Engineer: A tryptophan on a target loop sits in the middle of this site on APOBEC-3H, a DNA dC-to-dU editing enzyme from Laurasiatheria.

The target sequence is: MNPLQEVIFCRQFGNQHRVPKPYYRRKTYLCYQLKLPEGTLIHKDCLRNKKKRHAEMCFIDKIKALTRDTSQRFEIICYITWSPCPFCAEELVAFVKDNPHLSLRIFASRLYVHWRWKYQQGLRHLHASGIPVAVMSLPEFEDCWRNFVDHQDRSFQPWPNLDQYSKSIKRRLGKILTPLNDLRNDFRNLKLE

The starting 63-residue minibinder is: MTNEEFRKLDVYERYEYAKKHGYDADIDFRFFGLSEEDAGDLFRFIRMMVEENLSLKDVDYPR

Here is the predicted structure of the unmutated complex.
């Protein structure tokens, strides 16, 4: 596995709300570890979306090849820059359902198109299907740094307000996974004055 | 603007119209002929922009 350069990691996994140049976040990076239940690392890699194929689908292709032995349990931790779109969420659910010897956890740096109902439904479906979906916080960024970045033995230096951004994004995911059934009240309560 | 014109806008253009004209009962997005889903999506987009104090240049949605 070729490690990520430090500048690529900070740019792509950055969790700040504001995007000064929107073009640098058009890619999705997915870093994963494939482990045995006792913690032995079998494989790790960083994937990026291709022109016509999201990183999650590339991930499914890779995991299928590495986990053909259905008598062996595998545990997978994914760190992803953008949470799954509805199509990828459905494909991940189907994949784990068809492969019960796999355990999958997903940590997202940012929530992709989270205001759209269909994208929220995708995240709810992952959650309901027993695939933990969470927001990356400092421990996850540090673990990702340690395992996937060409850090040359330097410790991870968090960017300003990393924890505050993570907390805000966590709150939003919490609202998505436990939705309020009152869209009319949302319209009536929103004022711009 | 007409309902047909409003329905042709993308979410960013709809947001700017709503911001210019307010988010009160006079701008019920269902009056523009949006589906309940599209109206809800617009509302949640507006809520995000307001709550996080963002401008359109701050958002990165294509991938």
């Amino acid at each position: 596995m070729n490690p990520l350069q430090e500048v690529i990691f900070c740019r792509q996994f950055g969790n700040q709300h504001r995007v000064p140049k929107p073009y640098y976040r058009r890619k999705t990076y997915l870093c994963y570890q494939l482990k045995l239940p006792e913690g032995t690392l079998i494989h790790k890699d960083c994937l990026r979306n291709k022109k016509k194929r999201h990183a999650e689908m590339c991930f499914i292709d890779k995991i299928k090849a590495l986990t053909r032995d259905t008598s062996q349990r595998f545990e997978i931790i994914c760190y992803i820059t953008w949470s799954p779109c509805p199509f990828c969420a459905e494909e991940l659910v189907a994949f784990v359902k068809d492969n019960p010897h796999l355990s999958l956890r997903i940590f997202a740096s940012r929530l992709y198109v989270h205001w759209r109902w269909k994208y929220q439904q995708g995240l709810r479906h992952l959650h309901a299907s027993g695939i933990p979906v969470a927001v990356m916080s400092l421990p996850e960024f540090e673990d990702c740094w340690r395992n996937f970045v060409d850090h040359q033995d330097r410790s991870f230096q968090p960017w300003p307000n990393l924890d505050q951004y993570s907390k805000s994004i966590k709150r939003r995911l919490g609202k998505i996974l436990t939705p309020l059934n009152d869209l009319r009240n949302d319209f009536r309560n929103l004022k711009l004055e | 603007m007409t309902n047909e014109e409003f329905r042709k806008l993308d979410v960013y253009e709809r947001y700017e119209y709503a911001k210019k004209h307010g988010y009160d009962a006079d701008i019920d997005f269902r009056f523009f002929g949006l589906s309940e889903e599209d109206a809800g999506d617009l509302f949640r987009f507006i809520r995000m922009m307001v709550e996080e104090n963002l401008s359109l240049k701050d958002v990165d949605y294509p991938r």

How do they meet?

Analyst: Every structure and binding effect here is computed, not measured. The binder's third helix lies against that tryptophan, W115, its neighbours, and the target helix bearing D186, F187 and L190. The binder's tail reaches target W82 and Y112.

Engineer: Is the variant with F43→D and R63→K a stronger binder than the start?

Analyst: No, it is predicted weaker. Helix residue F43 loses its packing on target D186, F187 and L190, and aspartate plausibly suits that oily, partly acidic patch poorly. Terminal R63 forms a salt bridge with target E56, whereas lysine holds nothing steadily in the shifted pose. The start remains the current lead.

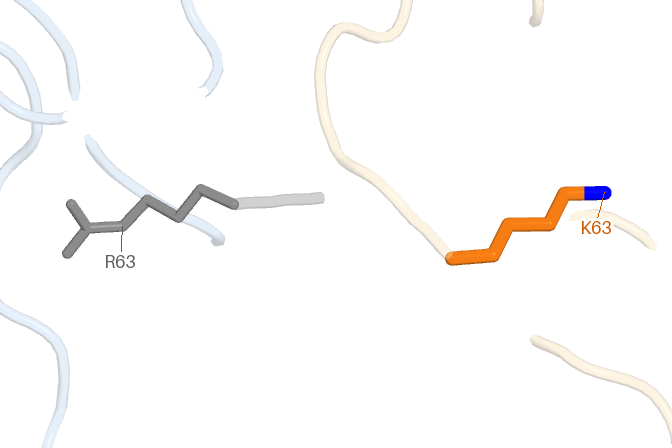
R63→K, with the old binder overlaid on the new pose, old side chain gray and new orange; target residues, blue in close-ups, are too distant to draw here. In every panel, a dashed line is a polar contact in that particular model; the text follows the consensus of the predictions, so the two can differ.

Engineer: Would R44→G with D58→V be preferred for engaging the target?

Analyst: No, the current lead is predicted to bind better. Its helix residue R44 rests on target W115 and hydrogen-bonds to its backbone, while loop residue D58 pairs backbones with target V19. The variant cannot be placed reliably, but glycine removes the arginine side chain and may loosen the helix.

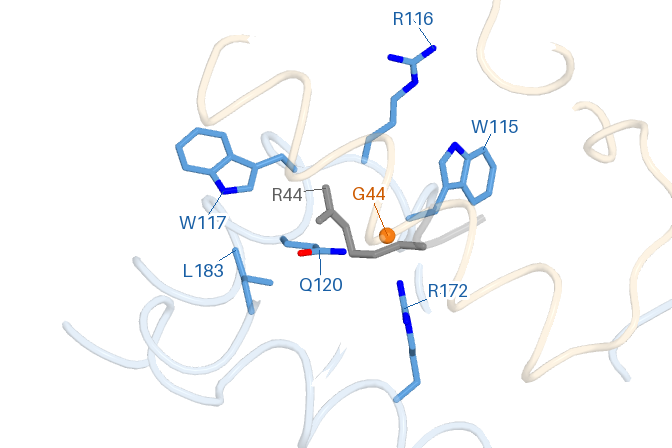
R44→G near target W115, R116 and W117.

Engineer: Do Y23→L and D41→E make the binder stickier?

Analyst: No, far less sticky in the prediction. Binder loop residue Y23 lies against target L192, and D41, on the third helix, hydrogen-bonds to the target's W117 backbone. Glutamate may be too long for that bond, though the new pose is uncertain.

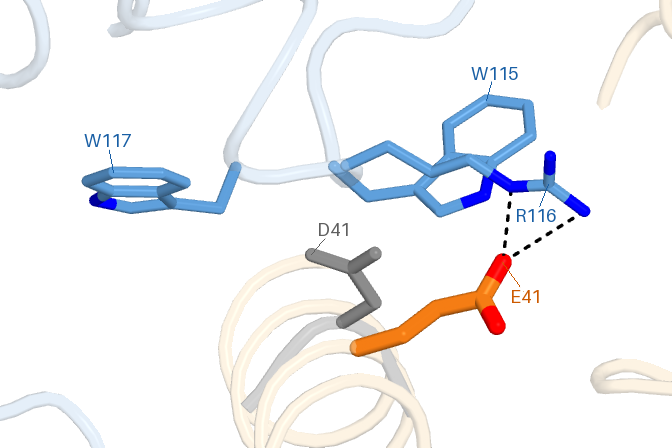
D41→E beside target W115, R116 and W117.

Engineer: Is binding stronger with E52→D and K57→T?

Analyst: No, it is computed to be weaker. Helix residue E52 only grazes target H17 and R172, and loop residue K57 brushes target V19. With no dependable new pose, these faint contacts leave the loss unexplained.

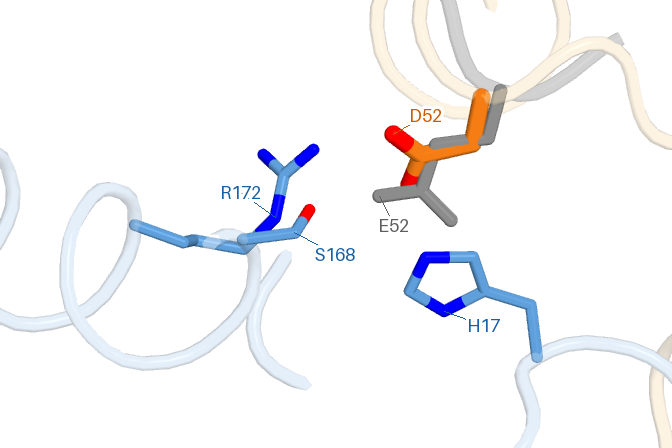
E52→D overlaid on the earlier pose, near target H17, S168 and R172.

Engineer: Would A39→L with D41→S be preferred?

Analyst: No, the current lead is expected to bind far better, and the variant's placement is unclear. Helix residue A39 sits just against target F187, where leucine might crowd. Serine may fail to reproduce D41's bond to the target backbone.

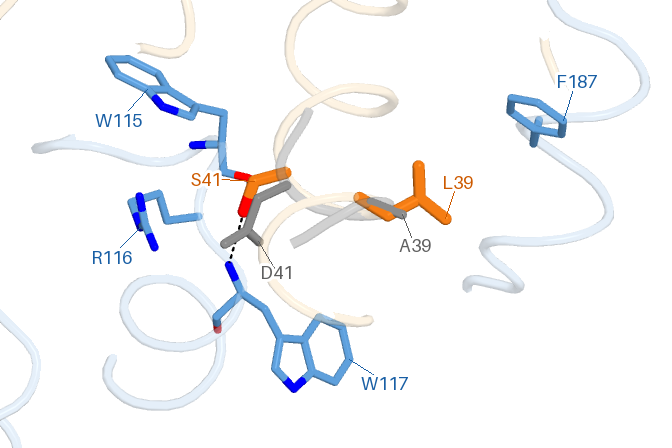
D41→S and A39→L with target W115, R116, W117 and F187.

Engineer: Do A39→P and D58→E make it stickier?

Analyst: No, much less sticky, as modelled. No trustworthy pose emerges, but proline probably disrupts the third helix. D58 holds target V19 through its backbone, which glutamate could in principle also do.

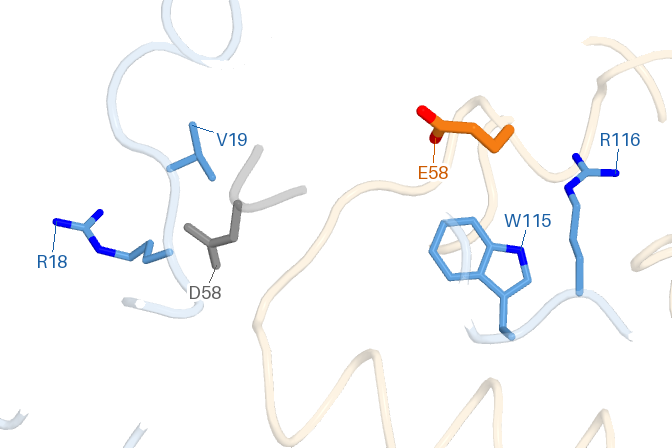
D58→E overlaid on the earlier pose, near target R18 and V19.

Engineer: Is the variant with Y61→F and R63→E stronger?

Analyst: No, it is predicted far weaker. Tail residue Y61 only skims target Y112, V113 and W115 here. Replacing R63 with glutamate could turn attraction to target E56 into repulsion, although the variant's arrangement is unresolved.

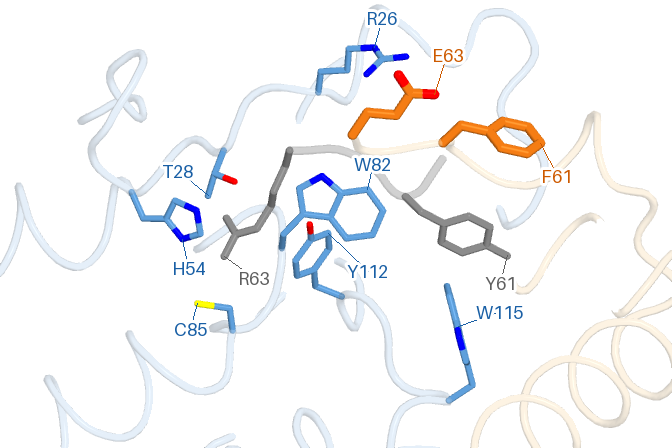
R63→E and Y61→F overlaid on the earlier pose, near target T28, W82 and Y112.

Engineer: Would D26→N with R63→K be preferred?

Analyst: Yes, it is predicted to bind far better and becomes the current lead. Binder loop position 26 goes from no steady contact to brushing target L190. Lysine gives up arginine's bonds and merely grazes target H54 and Y112, while binder L54 settles on target H17. These contacts hardly explain so large a gain, and neither change is tested alone.

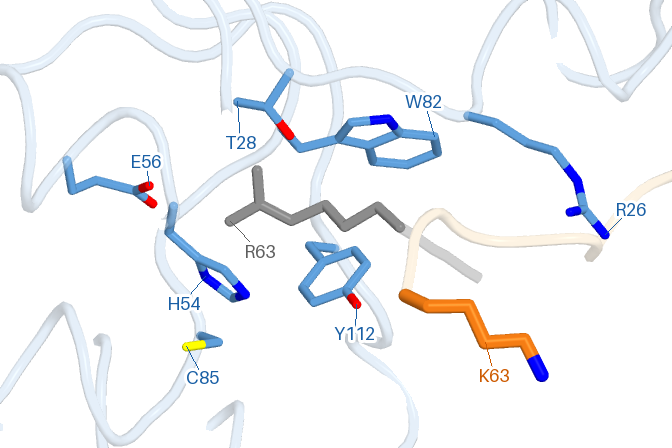
R63→K among target T28, H54, E56 and Y112.

Engineer: Do V11→F and Y61→I make this lead stickier?

Analyst: No, about equally sticky by prediction, so neither is kept. Position 11, on the binder's second helix, meets target W115 either way. Y61 now packs against target W82, Y112 and V113 and hydrogen-bonds to W115, all of which isoleucine loses. The pose shifts, and new bonds from binder D58 to target V19 and binder D60 to target R25 may compensate.

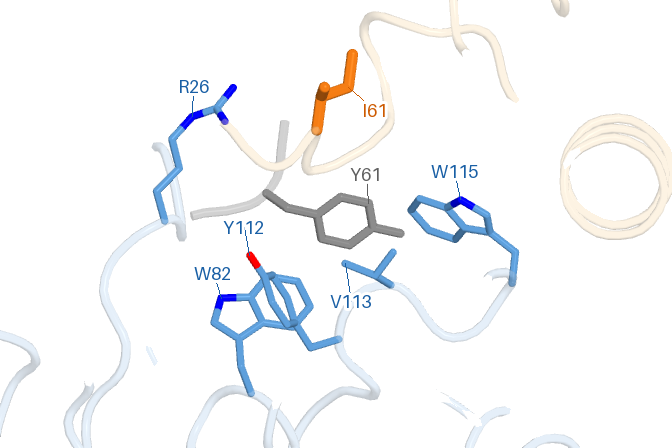
Y61→I with target W82, Y112, V113 and W115.

Engineer: Is binding stronger with I27→T and F43→M?

Analyst: Yes, it is computed to be stronger, and both carry forward. Binder loop position 27 has no lasting contact either way. F43 lies on target D186 and L190, whereas methionine covers F187 and L190. Its flexible, nonpolar chain may fit better there, though this trial cannot separate the changes.

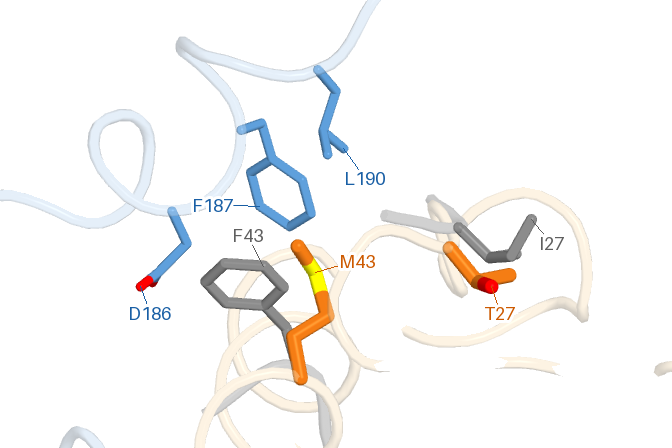
F43→M and I27→T with target D186, F187 and L190.

Engineer: Would D41→E with M48→F be preferred?

Analyst: No, the current lead is modelled as binding better. Glutamate gains a salt bridge to target R116 but loses the W117 backbone bond, again suggesting that aspartate's length matters. Further along the helix, phenylalanine keeps methionine's contacts with target H114 and W115 and adds R172. Elsewhere, binder V11 leaves target W115, and binder D60 loses its salt bridge to target R26.

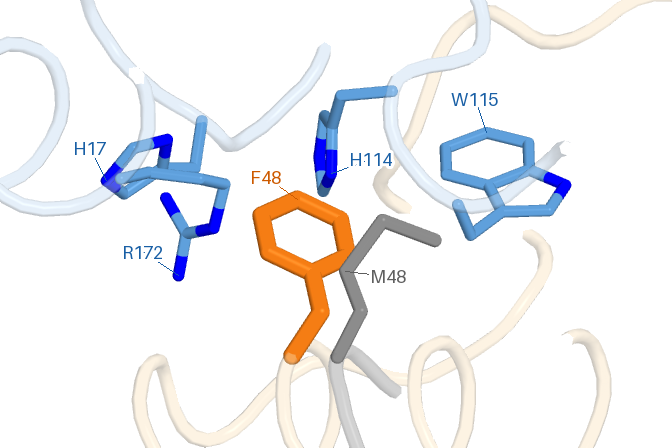
M48→F beside target H114, W115 and R172.

Engineer: Do D60→M and K63→R make it stickier?

Analyst: Yes, it is predicted stickier and becomes the current lead. In the tail, methionine gives up D60's pairing with target R26 and finds no steady partner. Where lysine only skims the surface, arginine hydrogen-bonds to target T28 and H54 and pairs with E56. Its broad, charged tip plausibly outweighs the loss.

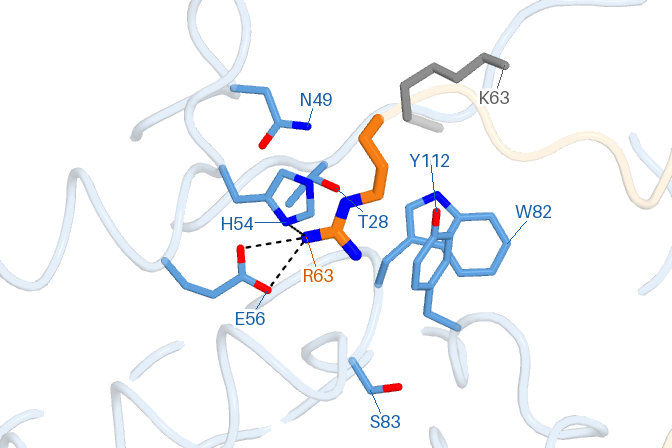
K63→R among target T28, N49, H54, E56 and Y112.

Engineer: Is the variant with R44→V and Y61→W stronger?

Analyst: No, it is expected to be far weaker, and its pose is uncertain. Valine cannot replace R44's hydrogen bond to target W115 or its salt bridge to D186. Tryptophan may be too bulky for Y61's place against target W82, Y112 and V113.

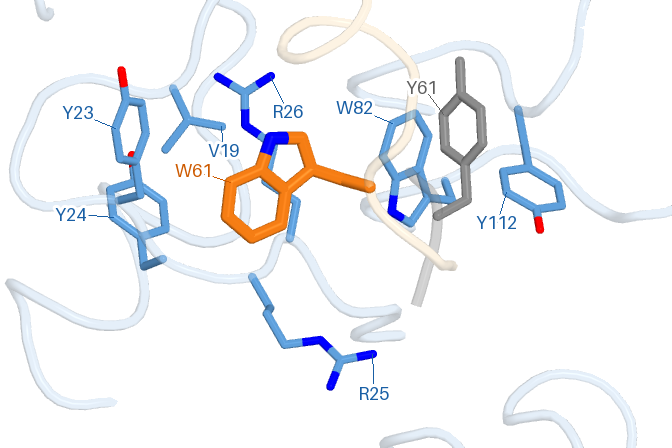
Y61→W near target R25, R26, W82 and Y112.

Engineer: Would D58→G with Y61→F be preferred?

Analyst: No, the current lead is predicted to bind far better. Glycine loses D58's salt bridge to target R18 and its bond to V19. Phenylalanine leaves target W82, Y112 and V113 and only brushes R26. A floppier tail, the missing hydroxyl or both could be responsible.

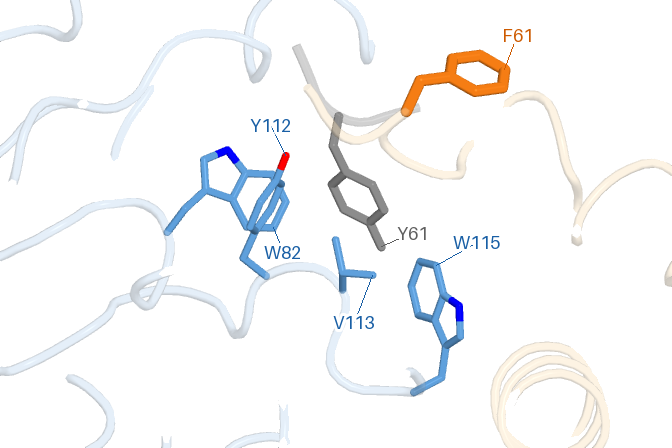
Y61→F with target W82, Y112, V113 and W115.

Engineer: Do R30→S and P62→F make it stickier?

Analyst: No, less sticky, as computed. Loop residue R30 lies against target F187, which serine seems too short to reach. Tail residue P62 rests on target R25, while phenylalanine makes only glancing contacts. Binder D28 also comes off target F187 and L190.

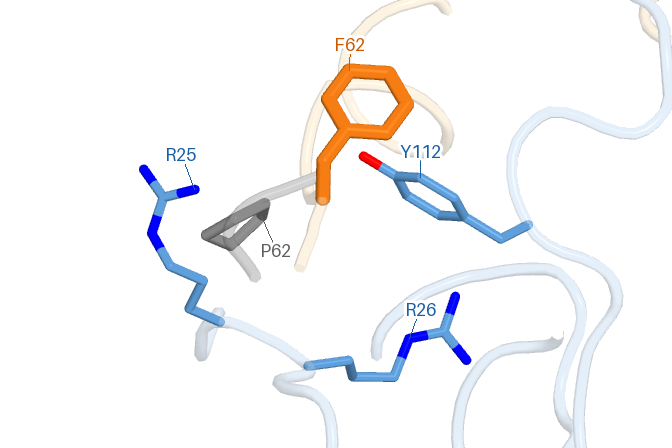
P62→F near target R25, R26 and Y112.

Engineer: Is binding stronger with G40→Q and L54→D?

Analyst: No, it is predicted far weaker, with no reliable placement. Helix residue G40 lies close to target D186 and F187, perhaps leaving no room for glutamine. Loop residue L54 leans on target H17 and R18, and aspartate lacks its nonpolar bulk.

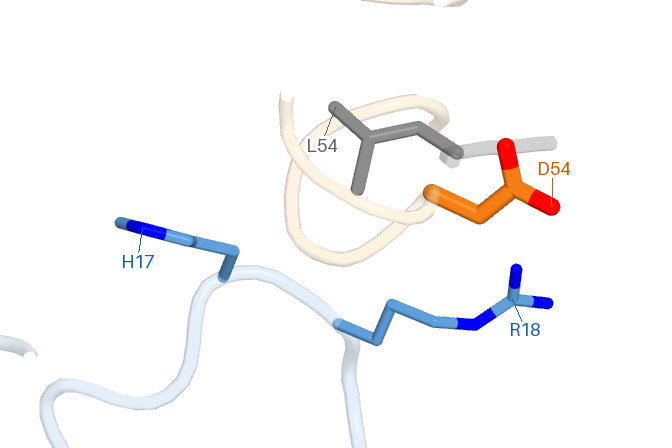
L54→D overlaid on the earlier pose, beside target H17 and R18.

Engineer: Which design ranks best overall?

Analyst: The one carrying D26→N, I27→T, F43→M and D60→M, with arginine back at position 63. It is predicted to bind far better than the start.

Its sequence is: MTNEEFRKLDVYERYEYAKKHGYDANTDFRFFGLSEEDAGDLMRFIRMMVEENLSLKDVMYPR

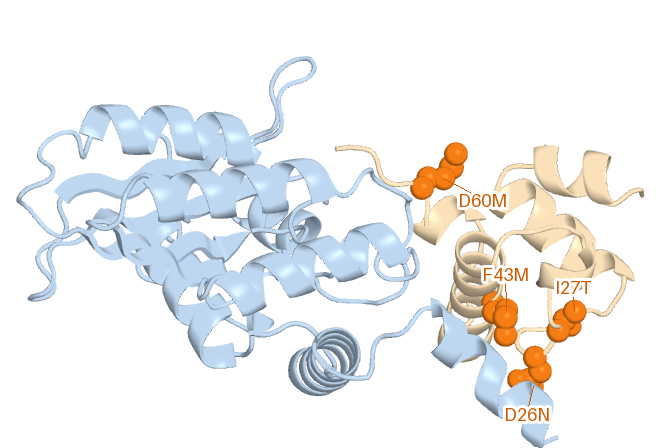
The final complex, target pale blue and binder pale orange, with side chains that differ from the start as orange spheres.

Engineer: What does this target want from a binder?

Analyst: The changes come in pairs, so individual preferences are inferences. On the binder's third helix, the predictions favor a short acid at 41 and arginine at 44 to bond with the target backbone around W115, with nonpolar F45 and M48 packed alongside. They favor methionine at binder position 43 against target F187 and L190, and small residues at 39 and 40.

In the binder's tail, they favor leucine at 54 and aspartate at 58 near target R18, and tyrosine at 61 against target W82 and Y112, although a variant with isoleucine there holds level. Arginine at 63 suits target E56, though lysine also appears in a much improved design.

They disfavor proline or added bulk where the helix runs close to the target, glycine in place of bonding side chains, and acids at binder positions 43, 54 and 63.